# An antibody Fv against a Salinisphaera shabanensis gamma-glutamylcyclotransferase family protein

An arginine stood out on a loop of the target, a gamma-glutamylcyclotransferase family protein from Salinisphaera shabanensis. In the starting complex it met both an aspartate and a phenylalanine of the antibody's light chain, while the heavy chain covered a neighbouring, largely helical patch. All structures and effects described here came from computational prediction, not measurement, and real binding may differ.

Target sequence: MHQVFVYGTLRPGGRNHHFMATATHLGAYTTPAAFTLLDTGPYPAALDEGKTALVGDVFTVDDDTFAALDRLEDYPVHYTRRKLATDYGDAWVYLWIAAQDPTWPVIDHGDWCRHMREHSDNS

Starting Fv: VH: EVQLVESGGGLVQPGGSLRLSCAASGFSVSDSWIHWVRQAPGKGLEWVAYIAPGYNFTYYADSVKGRFTISADTSKNTAYLQMNSLRAEDTAVYYCARDDDDYYLGGIYFDYWGQGTLVTVSS VL: DIQMTQSPSSLSASVGDRVTITCRASQSIRNFLAWYQQKPGKAPKLLIYSASNLQSGVPSRFSGSRSGTDFTLTISSLQPEDFATYYCQQDSSIPWTFGQGTKVEIK

Co-folded model of the target and the binder:
């Protein structure tokens, strides 16, 4: 079993949340203000630097789900992962390490799901 | 050349079962996302289920959940749809289709489709 | 579930005409939209992905655009081989849903 902190499409209401169908939701969590959250278009990318707190959720996942998340995130090529202390214990977080596009908007409030609800990129 | 070929359709009574096959060539099903999409006679398209064999992951539309089972045999490069407890509303041409994106991050659109196989559920 | 509403349900046009088909999403789907062409007795064929990107091998007379929750497929100069039914499909939220289709008939 693994704990995973998710801040993007895997969150409840997110486009990929169905990957978490067998996971146990431990609860919501907001990280320290130590990240940058970027909008790549289809999905967010969090950088392990900056002044933004990431809004997310912590889950317990089995080995099969964890392997699927590694593949979904193209670990370790596009995302890396590390342990993050949370109110629920240490959890894995996926962090962007591939090339960045300078046109990607910054999500200053750190909440991908709010970002999706409030606007498409051009409406 | 990428190709998908469905088989196993036919006439079946309500409550009966059928197994559809989707034989793939020109790519490995273990590297892809295989979907089933159906089309009732004279009607539009309805997504049914997918399998991501590389992740050992499946997901189903609510209308078929508990009755249909999607699987794959990577040694035969073939996906299957086991349909149980069939109903008249399951009558359709069933297509298998490939999702173009290995990572699921880039979008869910079907770049290659088979020719379809007709399932008729009738007394 | 996200509903995709296409208009018109059918249309008739002449070779060379500019044809526009519209698809409206019941909520924001950003650019998560694809367009398909289906000829009678055949499987659908992908034309446009991510709202505006032309699939490889598709003629340049096809284009896609977005305004808010409204998406448009345009055929700039209709050809005889474009007689078909056209479907939009959203991939923003599972279940992936399709519009009801637009039948294009050539006079």
């Amino acid at each position: 079993m693994h704990q995973v902190f998710v801040y993007g499409t895997l969150r409840p209401g997110g486009r990929n949340h169905h990957f978490m169908a067998t996971a146990t939701h431990l609860g919501a969590y907001t990280t320290p203000a130590a990240f940058t959250l970027l909008d790549t278009g289809p999905y967010p990318a969090a950088l392990d630097e900056g002044k933004t707190a990431l809004v997310g959720d912590v889950f317990t996942v089995d080995d099969d789900t964890f392997a699927a998340l590694d593949r979904l995130e193209d670990y370790p090529v596009h995302y890396t992962r590390r342990k993050l202390a949370t109110d629920y214990g240490d959890a894995w977080v996926y962090l962007w390490i591939a090339a960045q596009d300078p046109t990607w908007p910054v999500i200053d409030h750190g909440d991908w799901c709010r970002h999706m609800r409030e606007h498409s990129d051009n409406s | 050349e990428v190709q998908l070929v469905e088989s196993g359709g036919g006439l079946v009574q309500p409550g009966g079962s059928l197994r559809l096959s989707c034989a793939a060539s020109g790519f490995s099903v273990s590297d892809s996302w295989i979907h089933w999409v159906r089309q009732a006679p004279g009607k539009g398209l309805e997504w049914v289920a997918y399998i991501a064999p590389g992740y050992n992951f499946t997901y189903y539309a609510d209308s078929v959940k508990g009755r249909f089972t999607i699987s794959a045999d990577t040694s035969k490069n073939t996906a299957y749809l086991q349909m149980n407890s069939l109903r008249a509303e399951d009558t359709a041409v069933y297509y298998c289709a490939r999702d173009d994106d290995d990572y699921y991050l880039g979008g869910i659109y079907f770049d290659y489709w088979g020719q379809g196989t007709l399932v008729t559920v009738s007394s | 579930d996200i509903q995709m509403t296409q208009s018109p349900s059918s249309l008739s046009a002449s070779v060379g005409d500019r044809v526009t088909i519209t698809c409206r999403a019941s909520q924001s789907i950003r650019n998560f939209l694809a367009w398909y062409q289906q000829k009678p007795g055949k499987a659908p064929k992908l034309l446009i992905y991510s709202a505006s990107n032309l699939q490889s091998g598709v003629p340049s007379r096809f284009s896609g655009s977005r305004s808010g929750t409204d998406f448009t497929l345009t055929i700039s100069s209709l050809q005889p081989e474009d007689f078909a039914t056209y479907y939009c499909q959203q991939d923003s939220s599972i279940p992936w849903t399709f519009g009801q289709g637009t039948k294009v008939e050539i006079k």

Numbering is sequential along each chain rather than by an antibody scheme. Antibody residues are marked heavy or light, and unmarked residues belong to the target. Each trial was made from, and compared with, the best design so far, called the parent.

## CDR-L1 and the contacts around His18

In trial 1, light F32Y appeared detrimental to predicted binding. Light Phe32 had rested against Arg15 and Pro42, offering a flat face to the arginine and the proline ring. Tyrosine added only a hydroxyl, but the variant could not be placed reliably, so the cause stayed unclear.

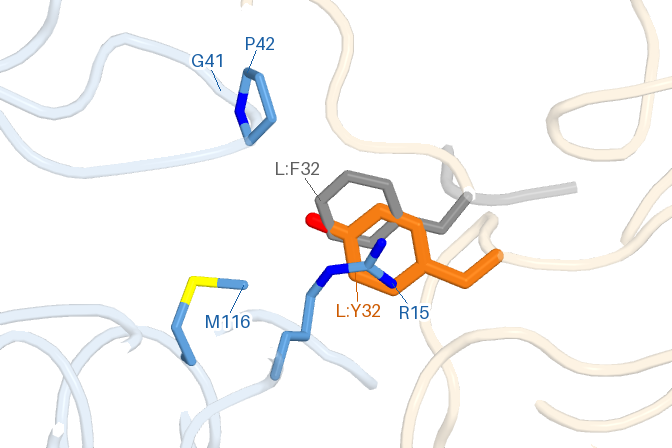
Light F32Y beside target Arg15 and Pro42, with the old side chain gray, the new one orange and target residues blue. In every panel, a dashed line is a polar contact in that particular model; the discussion ignores those that don't recur across predictions.

According to the model, light R30Y likely diminished binding in trial 2. Light Arg30 had formed a salt bridge with Asp39, hydrogen-bonded to the Gly41 backbone and lain against Met116 and Ser120. The new geometry was uncertain, but a neutral tyrosine could not have kept the charge pair.

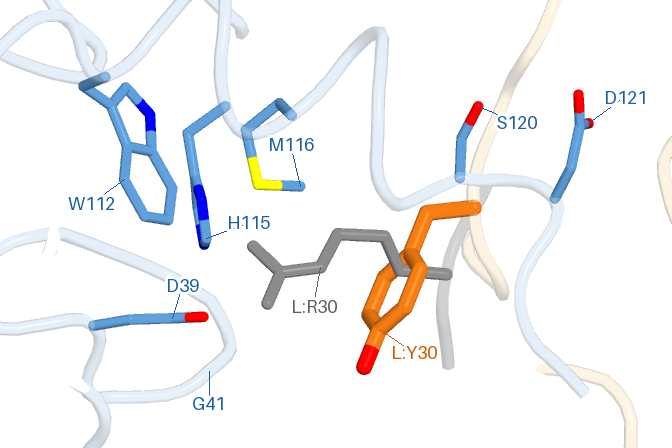
Light R30Y with target Asp39, Gly41, Met116 and Ser120.

In trial 3, heavy Y50L left the predicted hold on the target looser than the parent's. Heavy Tyr50 had both touched His18 and hydrogen-bonded to it. No dependable structure emerged, though leucine's shorter reach and missing hydroxyl offered a plausible reason.

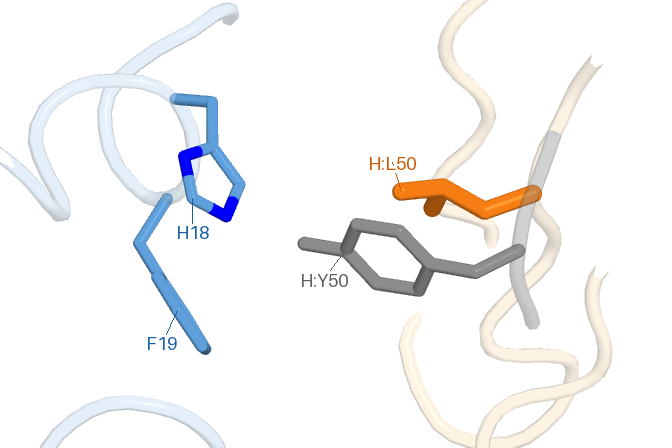
Heavy Y50L near target His18 and Phe19.

Trial 4, heavy Y59D/light F32Y, appeared harmful to modelled binding. Heavy Tyr59 had set its ring against His18, a surface that a small, charged aspartate would poorly replace. The variant's placement was unresolved, and since light F32Y had already fared worse alone, the aspartate's share was unknown.

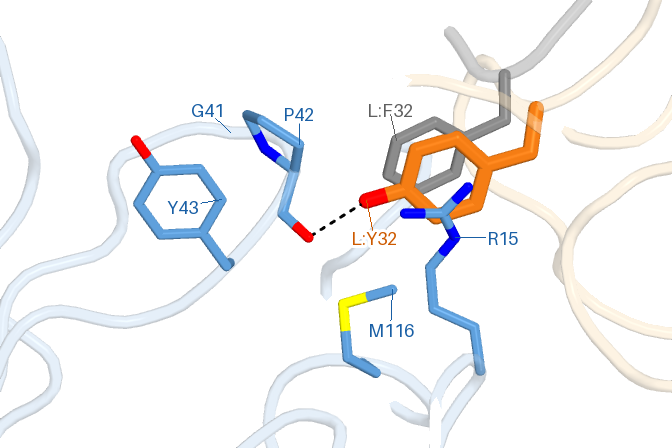
Light F32Y in trial 4, near target Arg15, Pro42 and Tyr43.

## The Phe19 patch and the Arg15 loop

From what the model said, heavy Y55L/G107E likely enhanced binding in trial 5, and this variant became the parent. Heavy Leu55 kept the tyrosine's contacts with Phe19, Ala68 and Arg71 and added Leu72, suggesting that a branched aliphatic side chain suited this mostly nonpolar patch. Heavy Gly107 had only grazed Arg15, and the glutamate merely brushed Arg15 and Pro42, with no salt bridge. Neither change was tested alone, so neither could take the credit.

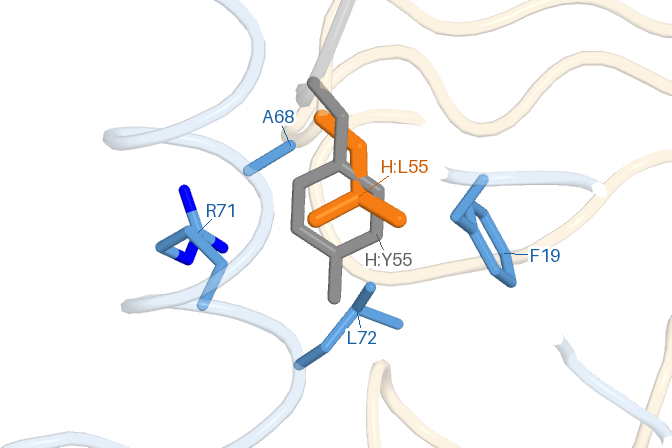
Heavy Y55L among target Phe19, Ala68, Arg71 and Leu72.

In trial 6, heavy F57V left the computed hold far looser. Heavy Phe57 had spanned His18 and Phe19 in the parent. Valine was probably too short to reach across those rings, although no trustworthy pose confirmed this.

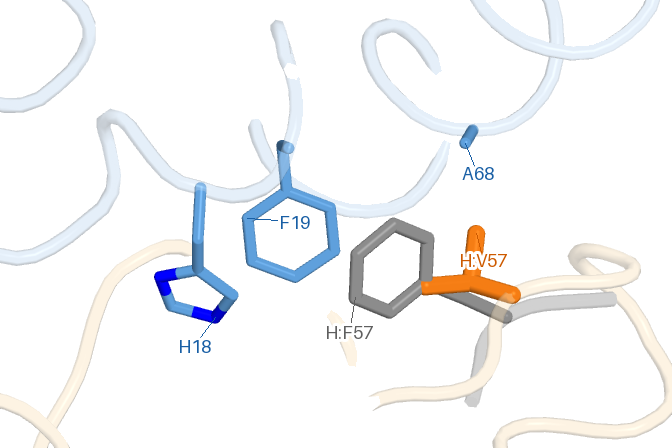
Heavy F57V beside target His18, Phe19 and Ala68.

Light F32Y, applied to the new parent in trial 7, appeared strongly detrimental to predicted binding. This time the tyrosine was placed, keeping the Arg15 and Pro42 contacts and adding a hydrogen bond to the Pro42 backbone. These contacts did not explain the loss. Possibly the bond failed to repay the cost of stripping water from the hydroxyl.

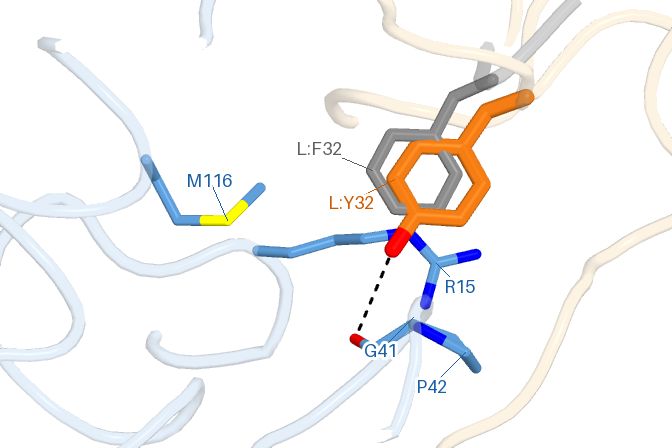
Light F32Y in trial 7, with target Arg15, Gly41 and Pro42.

By the model's account, heavy L55R/light F32D likely diminished binding greatly in trial 8. Both changes put charge where nonpolar side chains had sat, heavy Leu55 in the Phe19 and Leu72 patch and light Phe32 against Arg15 and Pro42. The complex was too uncertain to read, and lost packing at either site could have been responsible.

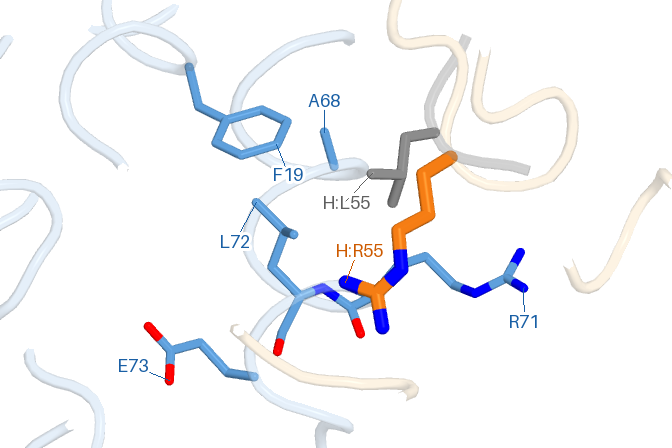
Heavy L55R laid onto the parent's pose, with target Phe19, Ala68, Arg71 and Leu72.

## CDR-H3 and the light-chain loops

In trial 9, heavy Y104P left the predicted hold tighter and was carried forward. Heavy Tyr104 had contacted Asn16, Phe19 and Leu72 at the start, but in the parent it only skimmed Leu72. Proline settled against Tyr43, Glu73, Asp74, His78 and Tyr79. Alongside it, heavy Tyr103 gained contact with Leu72, and heavy Leu105 formed a backbone-to-backbone hydrogen bond with that residue. Proline restricts the backbone and sits well against aromatic rings, so it may have both shaped the loop and filled this site.

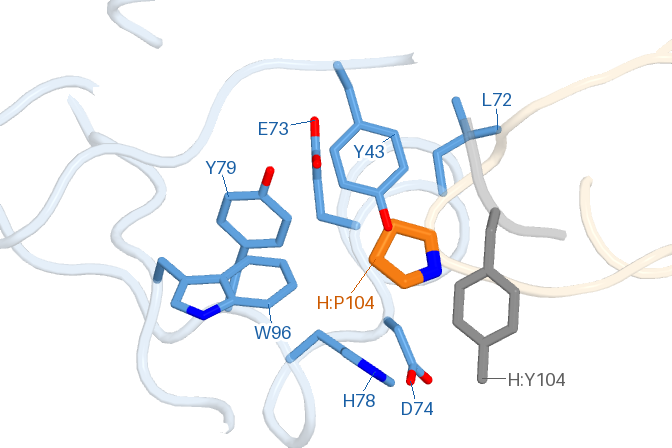
Heavy Y104P with target Tyr43, Leu72, Glu73, Asp74, His78 and Tyr79.

Trial 10, light F32Y/I94V, appeared unfavorable for computed binding. Light Tyr32 again bonded to the Pro42 backbone, and light Val94 touched His18 as the isoleucine had, while light Ser28 lost contact with Ser120. The effect of the smaller valine could not be separated from that of the tyrosine.

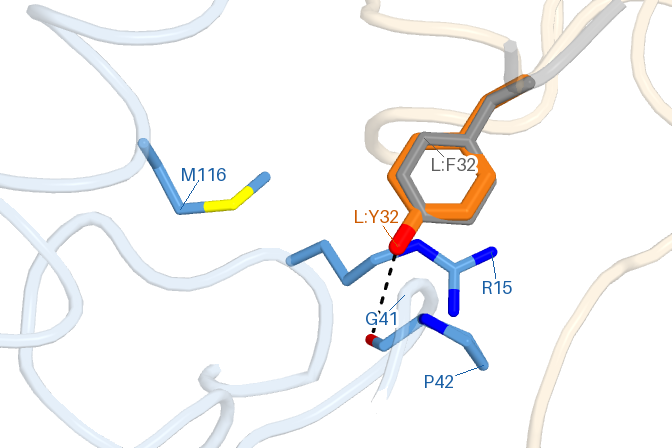
Light F32Y in trial 10, beside target Arg15, Pro42 and Met116.

The model indicated that heavy D101F/light R30Y likely weakened binding severely in trial 11. Heavy Asp101 had lacked a steady partner, whereas phenylalanine reached Leu72. Light Tyr30 lay against Gly41 and Met116 but gave up the Asp39 salt bridge and the Gly41 hydrogen bond. Elsewhere, heavy Tyr50 and light Trp96 gained packing with His18, and heavy Leu105 with Asn16, while heavy Leu55 left Phe19 and heavy Pro104 left Asp74. Given trial 2, the lost arginine was the likelier cause, though heavy D101F was never isolated.

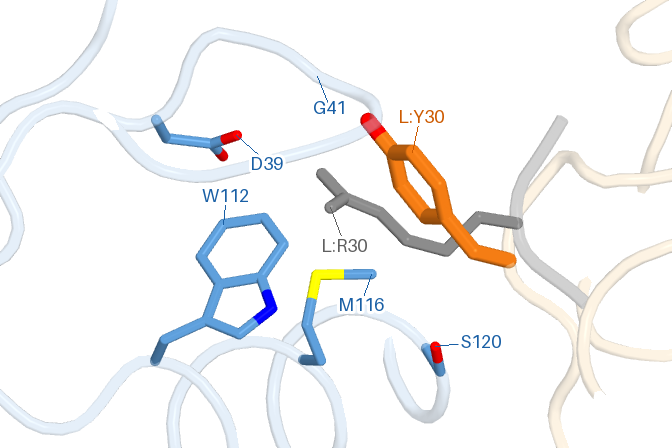
Light R30Y in trial 11, with target Asp39, Gly41 and Met116.

In trial 12, heavy G106T left the expected hold about as it was, and the parent was kept. Threonine preserved the glycine's backbone hydrogen bond to Arg15 and added contact with Pro42 and Tyr43, while light Ser28 parted from Ser120. There seemed to be room for a small side chain, but no net reward.

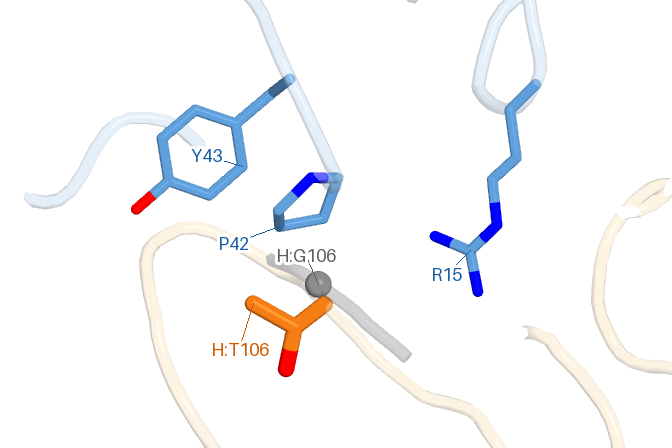
Heavy G106T near target Arg15, Pro42 and Tyr43.

## The Arg71 helix and CDR-L1

Heavy G54Y/L55V appeared detrimental to modelled binding in trial 13. Heavy Gly54's backbone hydrogen bond to Arg71 gave way to tyrosine packing, and heavy Val55 kept Ala68 and Leu72 but no longer reached Phe19 or Arg71. Heavy Tyr103 also moved from Arg71, Leu72 and Asp74 to Tyr43 and Glu73, hydrogen-bonding to the latter. The lost backbone bond, the shorter side chain or this shift could each have contributed.

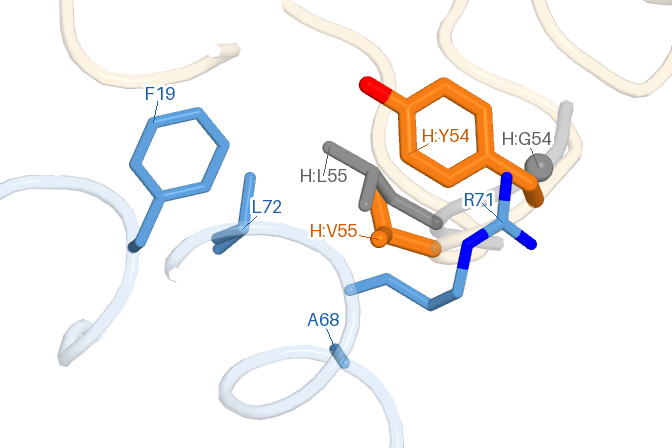
Heavy G54Y/L55V with target Phe19, Ala68, Arg71 and Leu72.

Going by the model, light R30Y alone likely diminished binding sharply in trial 14. The parent's arginine had still engaged Asp39, Gly41 and Met116, and the variant found no reliable placement. This strengthened the inference that the arginine's charge and hydrogen bonding mattered.

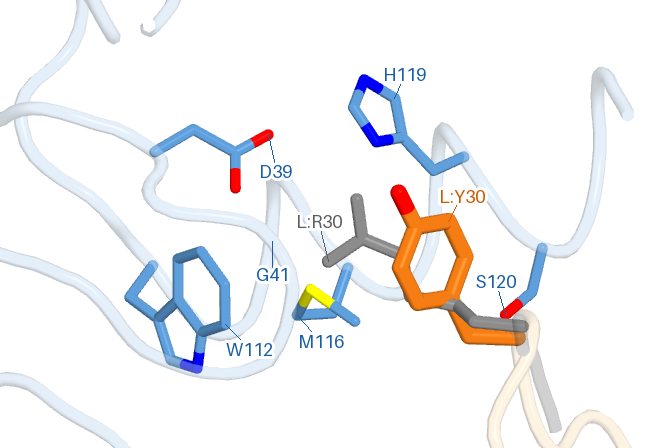
Light R30Y in trial 14, near target Asp39, Gly41, Trp112 and Met116.

In trial 15, light F32Y left the predicted hold looser than the parent's. The ring still met Arg15 and Pro42, and the hydrogen bond to the Pro42 backbone returned. The contacts again gave no explanation, but tyrosine had now trailed phenylalanine on every parent.

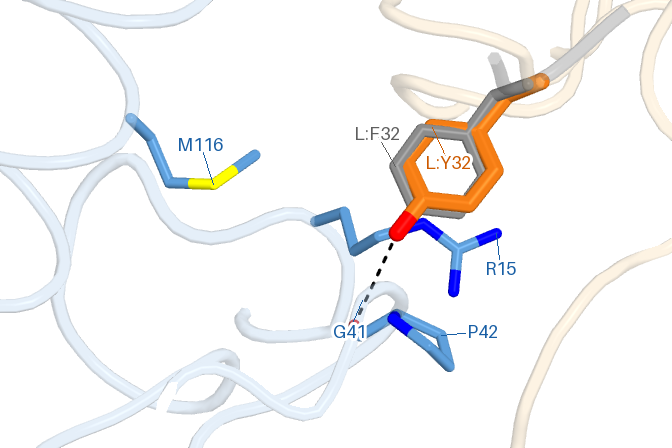
Light F32Y in trial 15, with target Arg15, Gly41 and Pro42.

## The whole interface

The best design came from trial 9 and carried heavy Y55L/Y104P/G107E. It was predicted to bind far better than the starting Fv, with moderate confidence in the modelled interface.

Final Fv: VH: EVQLVESGGGLVQPGGSLRLSCAASGFSVSDSWIHWVRQAPGKGLEWVAYIAPGLNFTYYADSVKGRFTISADTSKNTAYLQMNSLRAEDTAVYYCARDDDDYPLGEIYFDYWGQGTLVTVSS VL: DIQMTQSPSSLSASVGDRVTITCRASQSIRNFLAWYQQKPGKAPKLLIYSASNLQSGVPSRFSGSRSGTDFTLTISSLQPEDFATYYCQQDSSIPWTFGQGTKVEIK

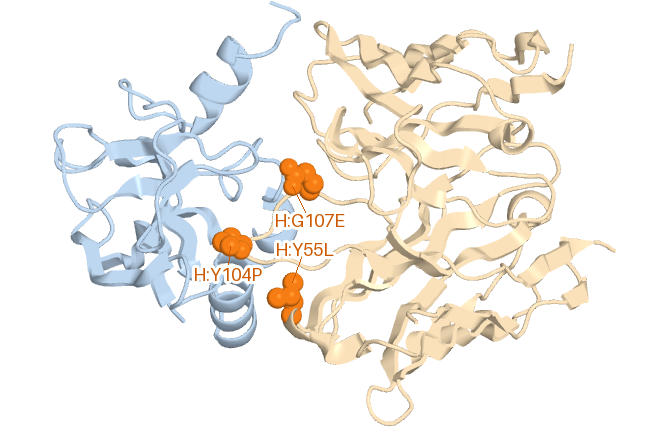
The final complex, with the target pale blue, the binder pale orange and side chains that differ from the start as orange spheres.

On the light chain, the predictions favored Arg30 facing target Asp39 and Gly41, and a plain phenyl ring at position 32 against target Arg15 and Pro42. Light Asp91, salt-bridged to Arg15, and heavy Trp33, against Phe19, also belonged to the interface but were never varied.

On the heavy chain, they favored aromatics around His18 and Phe19, with a hydrogen-bonding tyrosine at 50 and phenylalanine at 57, as well as proline at 104 against Tyr43, His78 and Tyr79. Leucine at heavy 55, in the nonpolar patch, was favored together with glutamate at heavy 107. Backbone hydrogen bonds from heavy Gly54, Leu105 and Gly106 to target Arg71, Leu72 and Arg15, respectively, supported this arrangement.

The predictions argued against trading the aromatics at heavy 50 or 57 for smaller aliphatic residues, giving up the Asp39 salt bridge, or adding a hydroxyl at light 32, even when it made a new hydrogen bond.